# Designing a nanobody against SrrA

The target is the bacterial transcriptional regulatory protein SrrA, possibly a single domain of it. All structures and binding effects described here are predicted by computation, and none is measured.

Target sequence: MTVTAAGQVVSLTVREFEILALLMSNPQKVFTRAQLYEEVWGEEFFGDDNTVNVHVSNLRSKLNRACGTEYIKTVWGIGFKMNEL

Starting nanobody: QVQLQESGGGLVQAGGSLRLSCAASGSTDTINIVGWYRQAPGKLRELVAAISSSGGTYYADSVKGRFTISRDNAKNTVYLQMNSLKAEDTAVYYCNALSLIDVKLYVYWGQGTQVTVSS

Residues are numbered sequentially along each chain, without an antibody numbering scheme. The nanobody's CDR3 loop lies along a target strand, where binder Val103, Leu105 and Val107 form backbone hydrogen bonds with target Leu12, Val10 and Gln8, respectively. Binder Leu100 rests on a hydrophobic helix face made of target Phe17, Leu20, Ala21 and Met24. Framework residues meet target Thr69 and Tyr71, and CDR2 reaches the target's C-terminal tail.

Each step modifies the current lead, the best design so far, and is compared with it. Substitutions are always in the binder.

Step 1. Tyr59Arg and Val107Ser are made together. Tyr59 only grazes target Leu85, while Val107 lies against target Cys67. The pair is predicted to improve binding greatly, and the variant becomes the current lead. Arg59 has no steady target contact. Ser107 keeps the strand pairing and adds a hydrogen bond to the backbone of target Ala66. A small hydroxyl side chain plausibly suits this helix end, although neither substitution is tested alone.

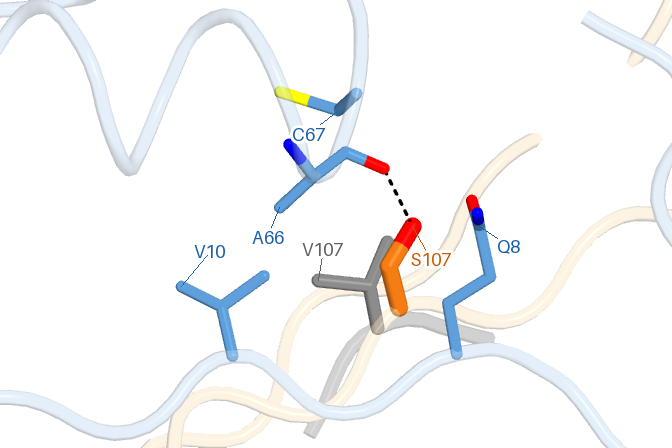
Val107Ser near target Gln8, Val10, Ala66 and Cys67, with the old side chain gray, the new one orange and target residues blue. In every panel, a dashed line is a polar contact in that particular model; the text follows the consensus of the predictions, so the two can differ.

Step 2. Thr57Ile changes a CDR2 residue that brushes target Glu84 and Leu85. Predicted binding is essentially unchanged, and the substitution is not kept. Isoleucine is just as peripheral, so its extra hydrophobic surface probably finds little to cover.

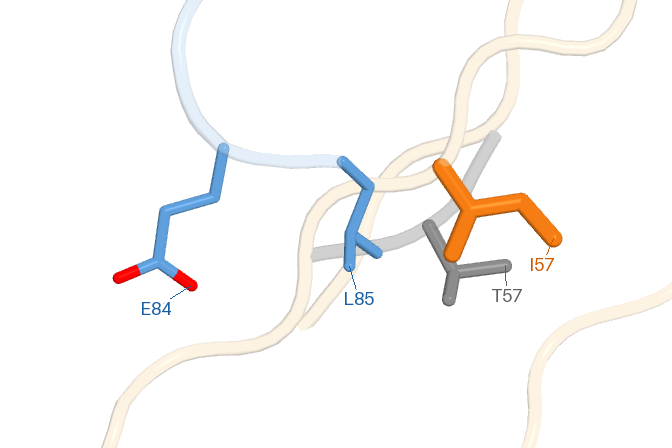
Thr57Ile beside target Glu84 and Leu85.

Step 3. Tyr58Ala, Asn96His and Leu105Met are combined. Tyr58 touches target Asn83, Asn96 barely reaches Cys67, and Leu105 sits against Leu63 and Ala66. The calculation disfavors the set. Ala58 contacts target Leu85 instead, His96 meets Cys67, and Met105 extends its contacts to Val10, Leu12 and Lys62. Touching more of the target need not mean a better fit, and the cause of the decline is unresolved.

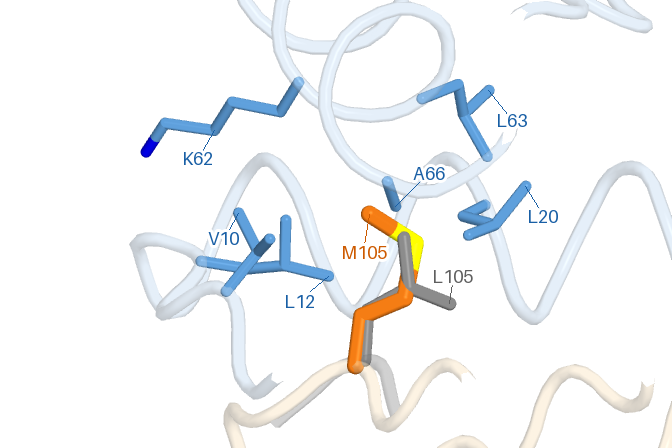
Leu105Met among target Val10, Leu12, Leu20, Lys62, Leu63 and Ala66.

Step 4. Val103Tyr enlarges a side chain resting on target Val14 and Phe17. The calculation is indifferent, and the current lead stands. Tyrosine keeps both partners and the backbone bond to target Leu12, suggesting that this position has room for a ring but does not need one.

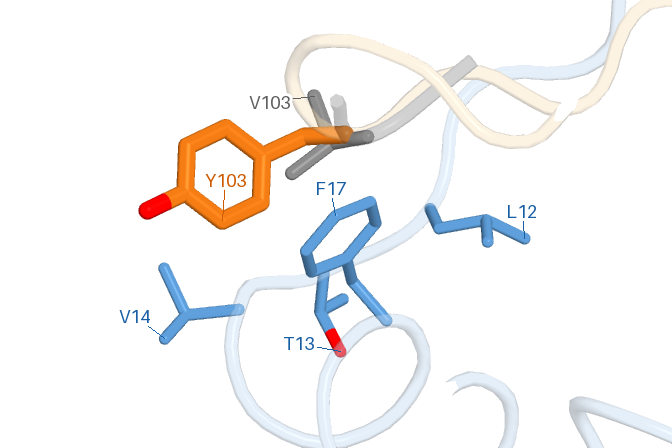
Val103Tyr with target Leu12, Thr13, Val14 and Phe17.

Step 5. Asn32Asp places a charge in CDR1 where asparagine touches target Met24, and Ser107Val removes the hydroxyl beside target Ala66. Together they are predicted to impair binding severely, and no reliable pose emerges. Valine cannot make serine's side-chain hydrogen bond, but the starting design docks with Val107, so a carboxylate beside the nonpolar methionine may also be costly.

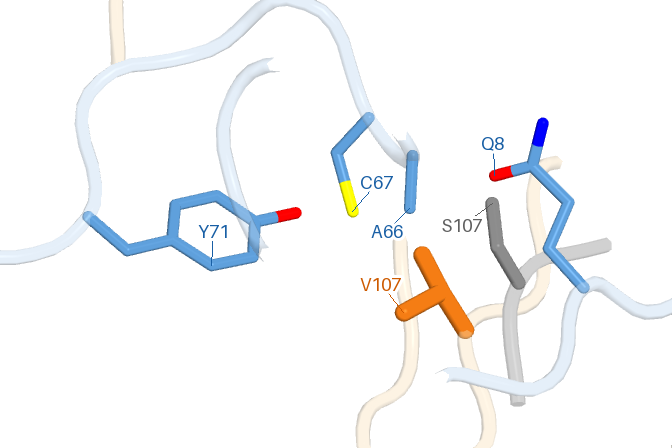
Ser107Val near target Gln8, Ala66, Cys67 and Tyr71.

Step 6. Ile33Leu, Val103Ile and Tyr108Phe are all conservative. Ile33 touches target Tyr71 and Leu85, Val103 touches Val14 and Phe17, and Tyr108 touches Ala6 and Gly7. This combination is disfavored by the calculation. Ile103 retains its partners, but Leu33 trades target Leu85 for Met24, Phe108 makes only glancing contact, and binder Leu100 loses Met24. Small packing shifts may add up here.

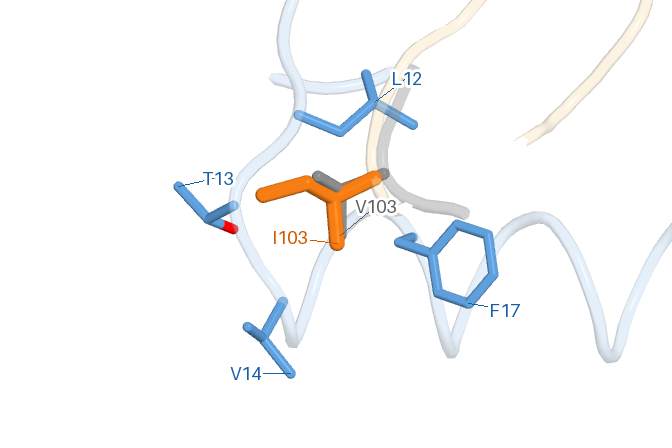
Val103Ile with target Leu12, Thr13, Val14 and Phe17.

Step 7. Gly35Gln, Asn96Thr and Leu98Ile alter residues facing target Cys67 and Tyr71. Gly35 skims Tyr71, Asn96 skims Cys67, and Leu98 lies against both. The calculation strongly disfavors the variant and cannot place it with confidence. Adding a side chain at Gly35 could crowd this region, though any of the substitutions may contribute.

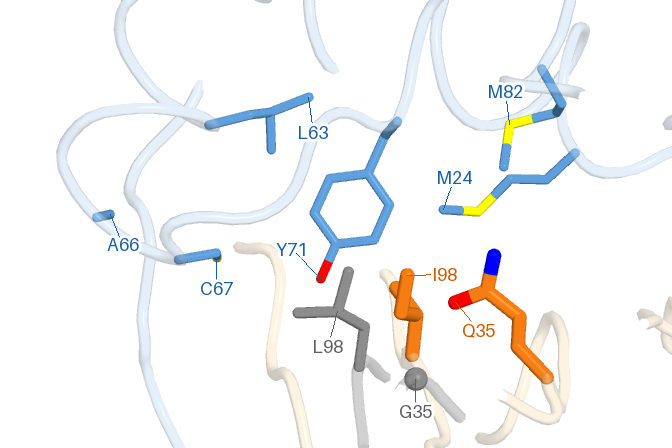
Leu98Ile and Gly35Gln near target Met24, Leu63, Ala66, Cys67, Tyr71 and Met82.

Step 8. Gly35Phe and Leu98Ile change the same area around target Tyr71, while Leu100Ile changes the residue on the helix face from Phe17 to Met24. Binding is predicted to be greatly impaired, again without a dependable pose. Steps 7 and 8 share both a larger residue 35 and Ile98, so they cannot separate those effects.

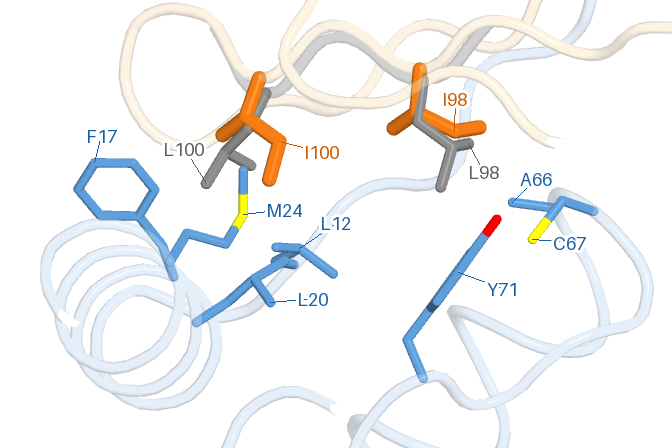
Leu100Ile and Leu98Ile, laid onto the earlier design's pose, with target Leu12, Phe17, Leu20, Met24, Ala66, Cys67 and Tyr71.

Step 9. Tyr58Lys replaces the ring that touches target Asn83. It is predicted to improve binding and joins the current lead. Lys58 lies along target Glu84 and Leu85 and forms a salt bridge with Glu84. Charge complementarity is the likely benefit, outweighing the contacts that binder Leu47 loses with target Thr69 and Tyr71.

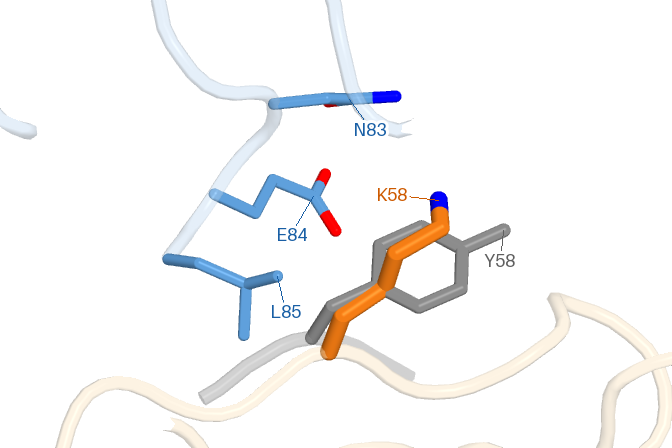
Tyr58Lys beside target Asn83, Glu84 and Leu85.

Step 10. Lys58Tyr removes the partner of target Glu84, and Lys104Tyr replaces a residue that touches target Val9 and hydrogen-bonds to Ser11. The pair is disfavored by the calculation. Tyr58 bonds to the backbone of target Asn83 but cannot form a salt bridge, while Tyr104 touches Val9 and Ser11 without the hydrogen bond. The result is consistent with the preference for lysine in step 9.

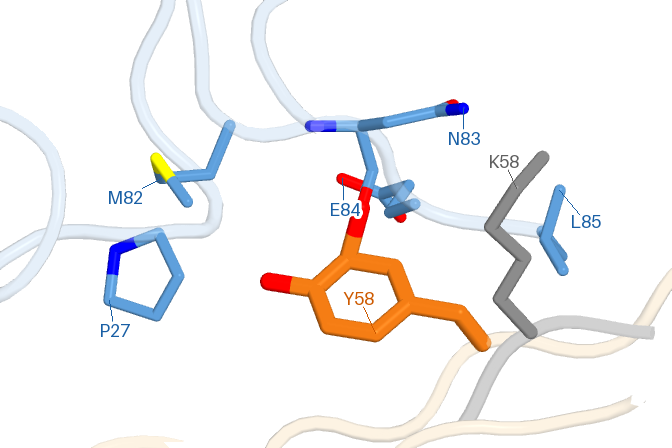
Lys58Tyr with target Pro27, Met82, Asn83, Glu84 and Leu85.

Step 11. Leu98Trp and Lys104Phe introduce aromatic rings where leucine meets target Cys67 and Tyr71 and lysine meets Val9 and Ser11. The changes are predicted to impair binding. Trp98 additionally reaches target Met24 and Leu63, but binder Leu100 loses Met24 and binder Tyr37 loses its hydrogen bond to Thr69. The bulky indole may displace its neighbors, and Phe104 also gives up the bond to Ser11.

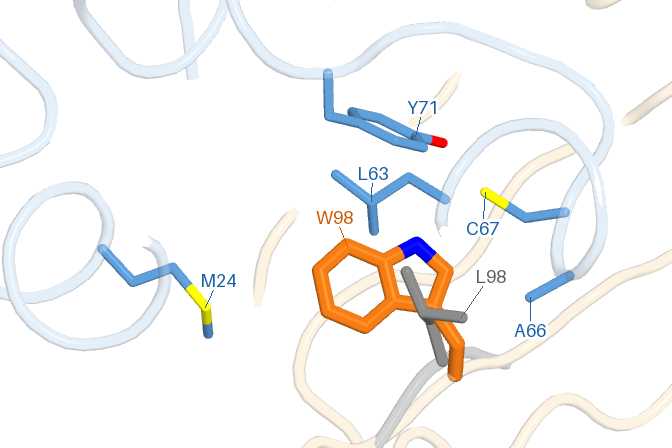
Leu98Trp among target Met24, Leu63, Ala66, Cys67 and Tyr71.

Step 12. Val103Tyr, over target Val14 and Phe17, is now tested with Lys58 present. It is neither favored nor disfavored by the calculation and is not retained. Position 103 keeps the same partners, again suggesting tolerance of size.

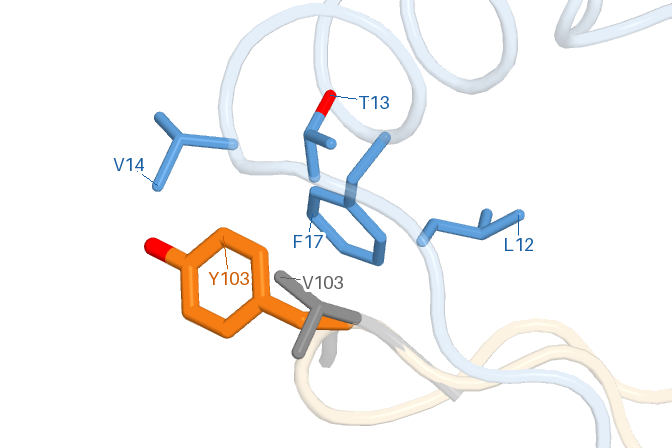
Val103Tyr beside target Leu12, Thr13, Val14 and Phe17.

Step 13. Val103Tyr is combined with Tyr106Ile and Tyr108Arg. Val103 rests on target Val14 and Phe17, Tyr106 on Val9, and Tyr108 on Gly7. The calculation favors this set, and all three enter the current lead. Tyr103 and Ile106 keep their predecessors' partners, Arg108 only brushes target residues 6 to 9, and binder Leu105 gains contact with Leu12 and Lys62. Since Tyr103 alone is neutral, the gain probably involves the other substitutions. Isoleucine's preference for strands may help seat this segment.

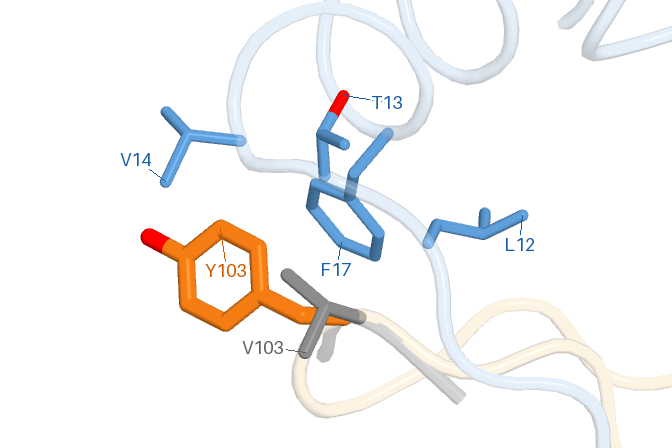
Val103Tyr over target Leu12, Thr13, Val14 and Phe17.

Step 14. Tyr103Phe removes the hydroxyl from the ring lying on target Val14 and Phe17. Predicted binding stays about level, so tyrosine remains. The contacts are preserved, implying that the hydroxyl contributes little.

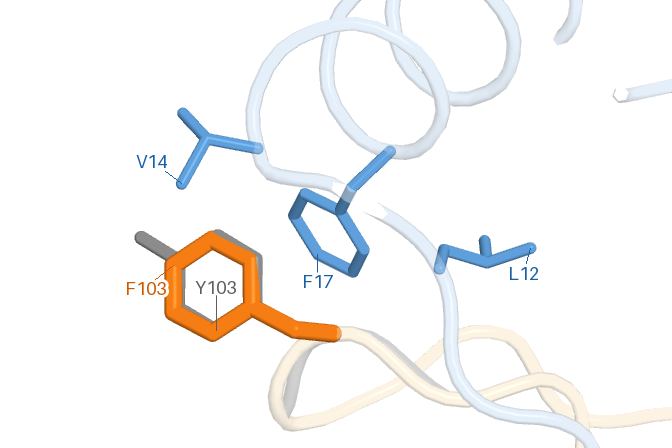
Tyr103Phe with target Leu12, Val14 and Phe17.

Step 15. Gly56Trp adds bulk where glycine barely meets target Glu84 and Leu85, and Leu100Phe enlarges the residue on the hydrophobic helix face. The variant is predicted to impair binding. Phe100 keeps leucine's partners, while Trp56 reaches target Pro27, Tyr71, Met82 and Asn83. Binder Asn32 loses Met24, and binder Ile33 and Ser52 lose Leu85, so either ring may be pushing nearby residues away.

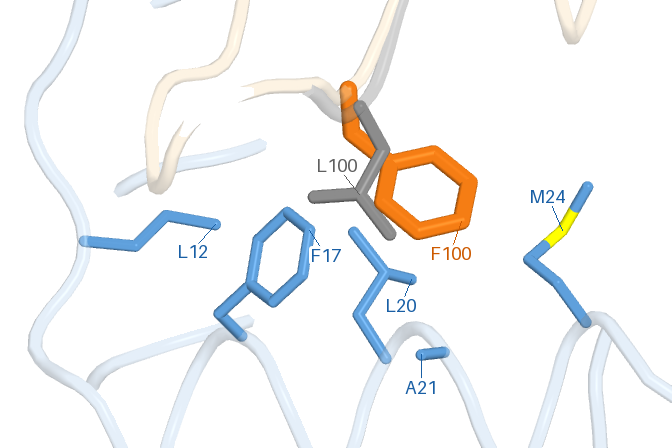
Leu100Phe against target Leu12, Phe17, Leu20, Ala21 and Met24.

Step 16. Lys58Tyr and Ser107Asp replace the residues that engage target Glu84 and the Ala66 backbone. The calculation disfavors them heavily and yields no trustworthy pose. Earlier designs dock with Tyr58, which casts suspicion on Asp107. Unlike serine, a charged aspartate cannot donate a hydrogen bond to a backbone carbonyl.

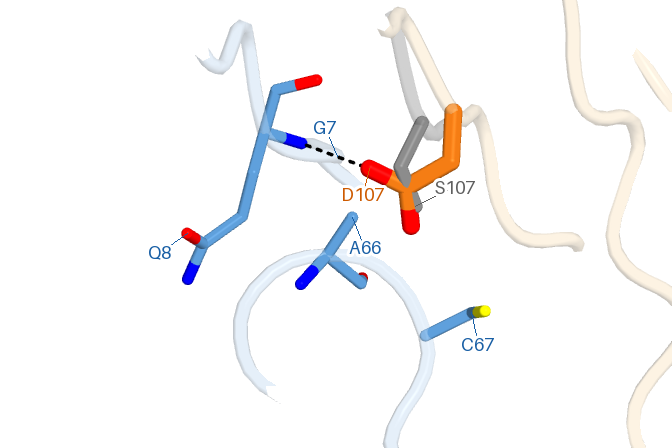
Ser107Asp near target Gly7, Gln8, Ala66 and Cys67.

Step 17. Leu98Ile, Asp102Gly and Lys104Arg are made together. Leu98 touches target Cys67 and Tyr71, Asp102 grazes Phe17, and Lys104 touches Val9. The set is predicted to impair binding. Gly102 and Arg104 keep the same partners, whereas Ile98 loses Tyr71. That loss, or extra loop flexibility from glycine, may explain the decline. Because this variant still docks, Ile98 alone seems unlikely to account for steps 7 and 8.

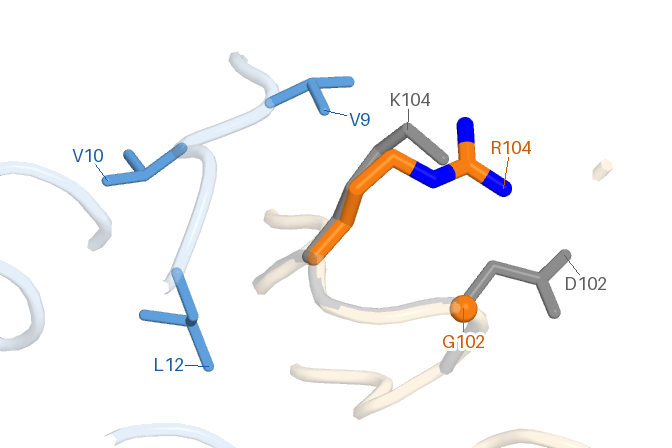
Lys104Arg and Asp102Gly near target Val9, Val10 and Leu12.

Step 18. Leu100Val shortens the side chain on target Phe17, Leu20, Ala21 and Met24. The calculation shows no clear preference, and leucine stays. Valine loses only Ala21, so a smaller aliphatic residue apparently covers enough of the patch.

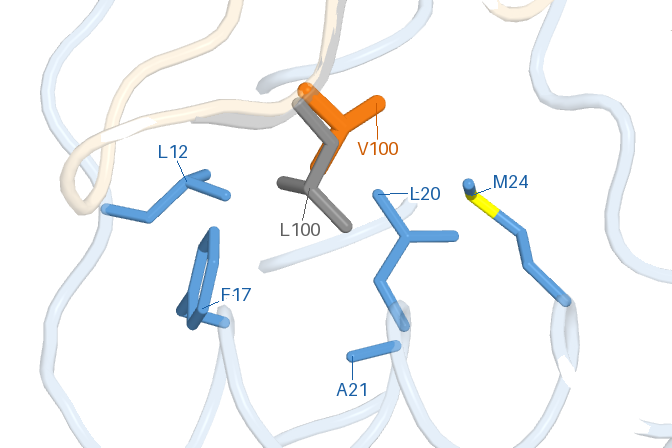
Leu100Val against target Leu12, Phe17, Leu20, Ala21 and Met24.

The best design overall comes from step 13. It carries Tyr58Lys, Tyr59Arg, Val103Tyr, Tyr106Ile, Val107Ser and Tyr108Arg, has a confidently modelled interface, and is predicted to bind far better than the starting nanobody.

Final nanobody: QVQLQESGGGLVQAGGSLRLSCAASGSTDTINIVGWYRQAPGKLRELVAAISSSGGTKRADSVKGRFTISRDNAKNTVYLQMNSLKAEDTAVYYCNALSLIDYKLISRWGQGTQVTVSS

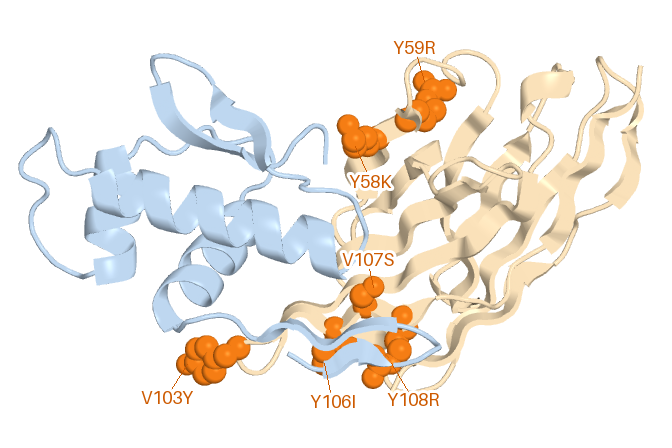
The final complex, with the target pale blue, the binder pale orange and side chains that differ from the start shown as orange spheres.

Against SrrA, the predictions favor a CDR3 whose backbone at positions 103, 105 and 107 pairs with target Leu12, Val10 and Gln8, extended by a bond from binder Trp109 to target Ala6. Hydrophobic side chains support this pairing: leucine at 98 against Cys67 and Tyr71, leucine or valine at 100 on the helix face, and leucine at 105 against Leu63 and Ala66. Position 103 accepts valine or an aromatic ring, and the best design has isoleucine at 106 over target Val9. The favored polar residues are serine at 107, bonding to the Ala66 backbone, and lysine at 58, pairing with Glu84.

The predictions argue against aspartate at 32 or 107, bulk in place of Gly35 or Gly56, replacement of Leu98, and aromatic rings at 104. These cautions come from combined substitutions, so each is less certain than the isolated preference for Lys58.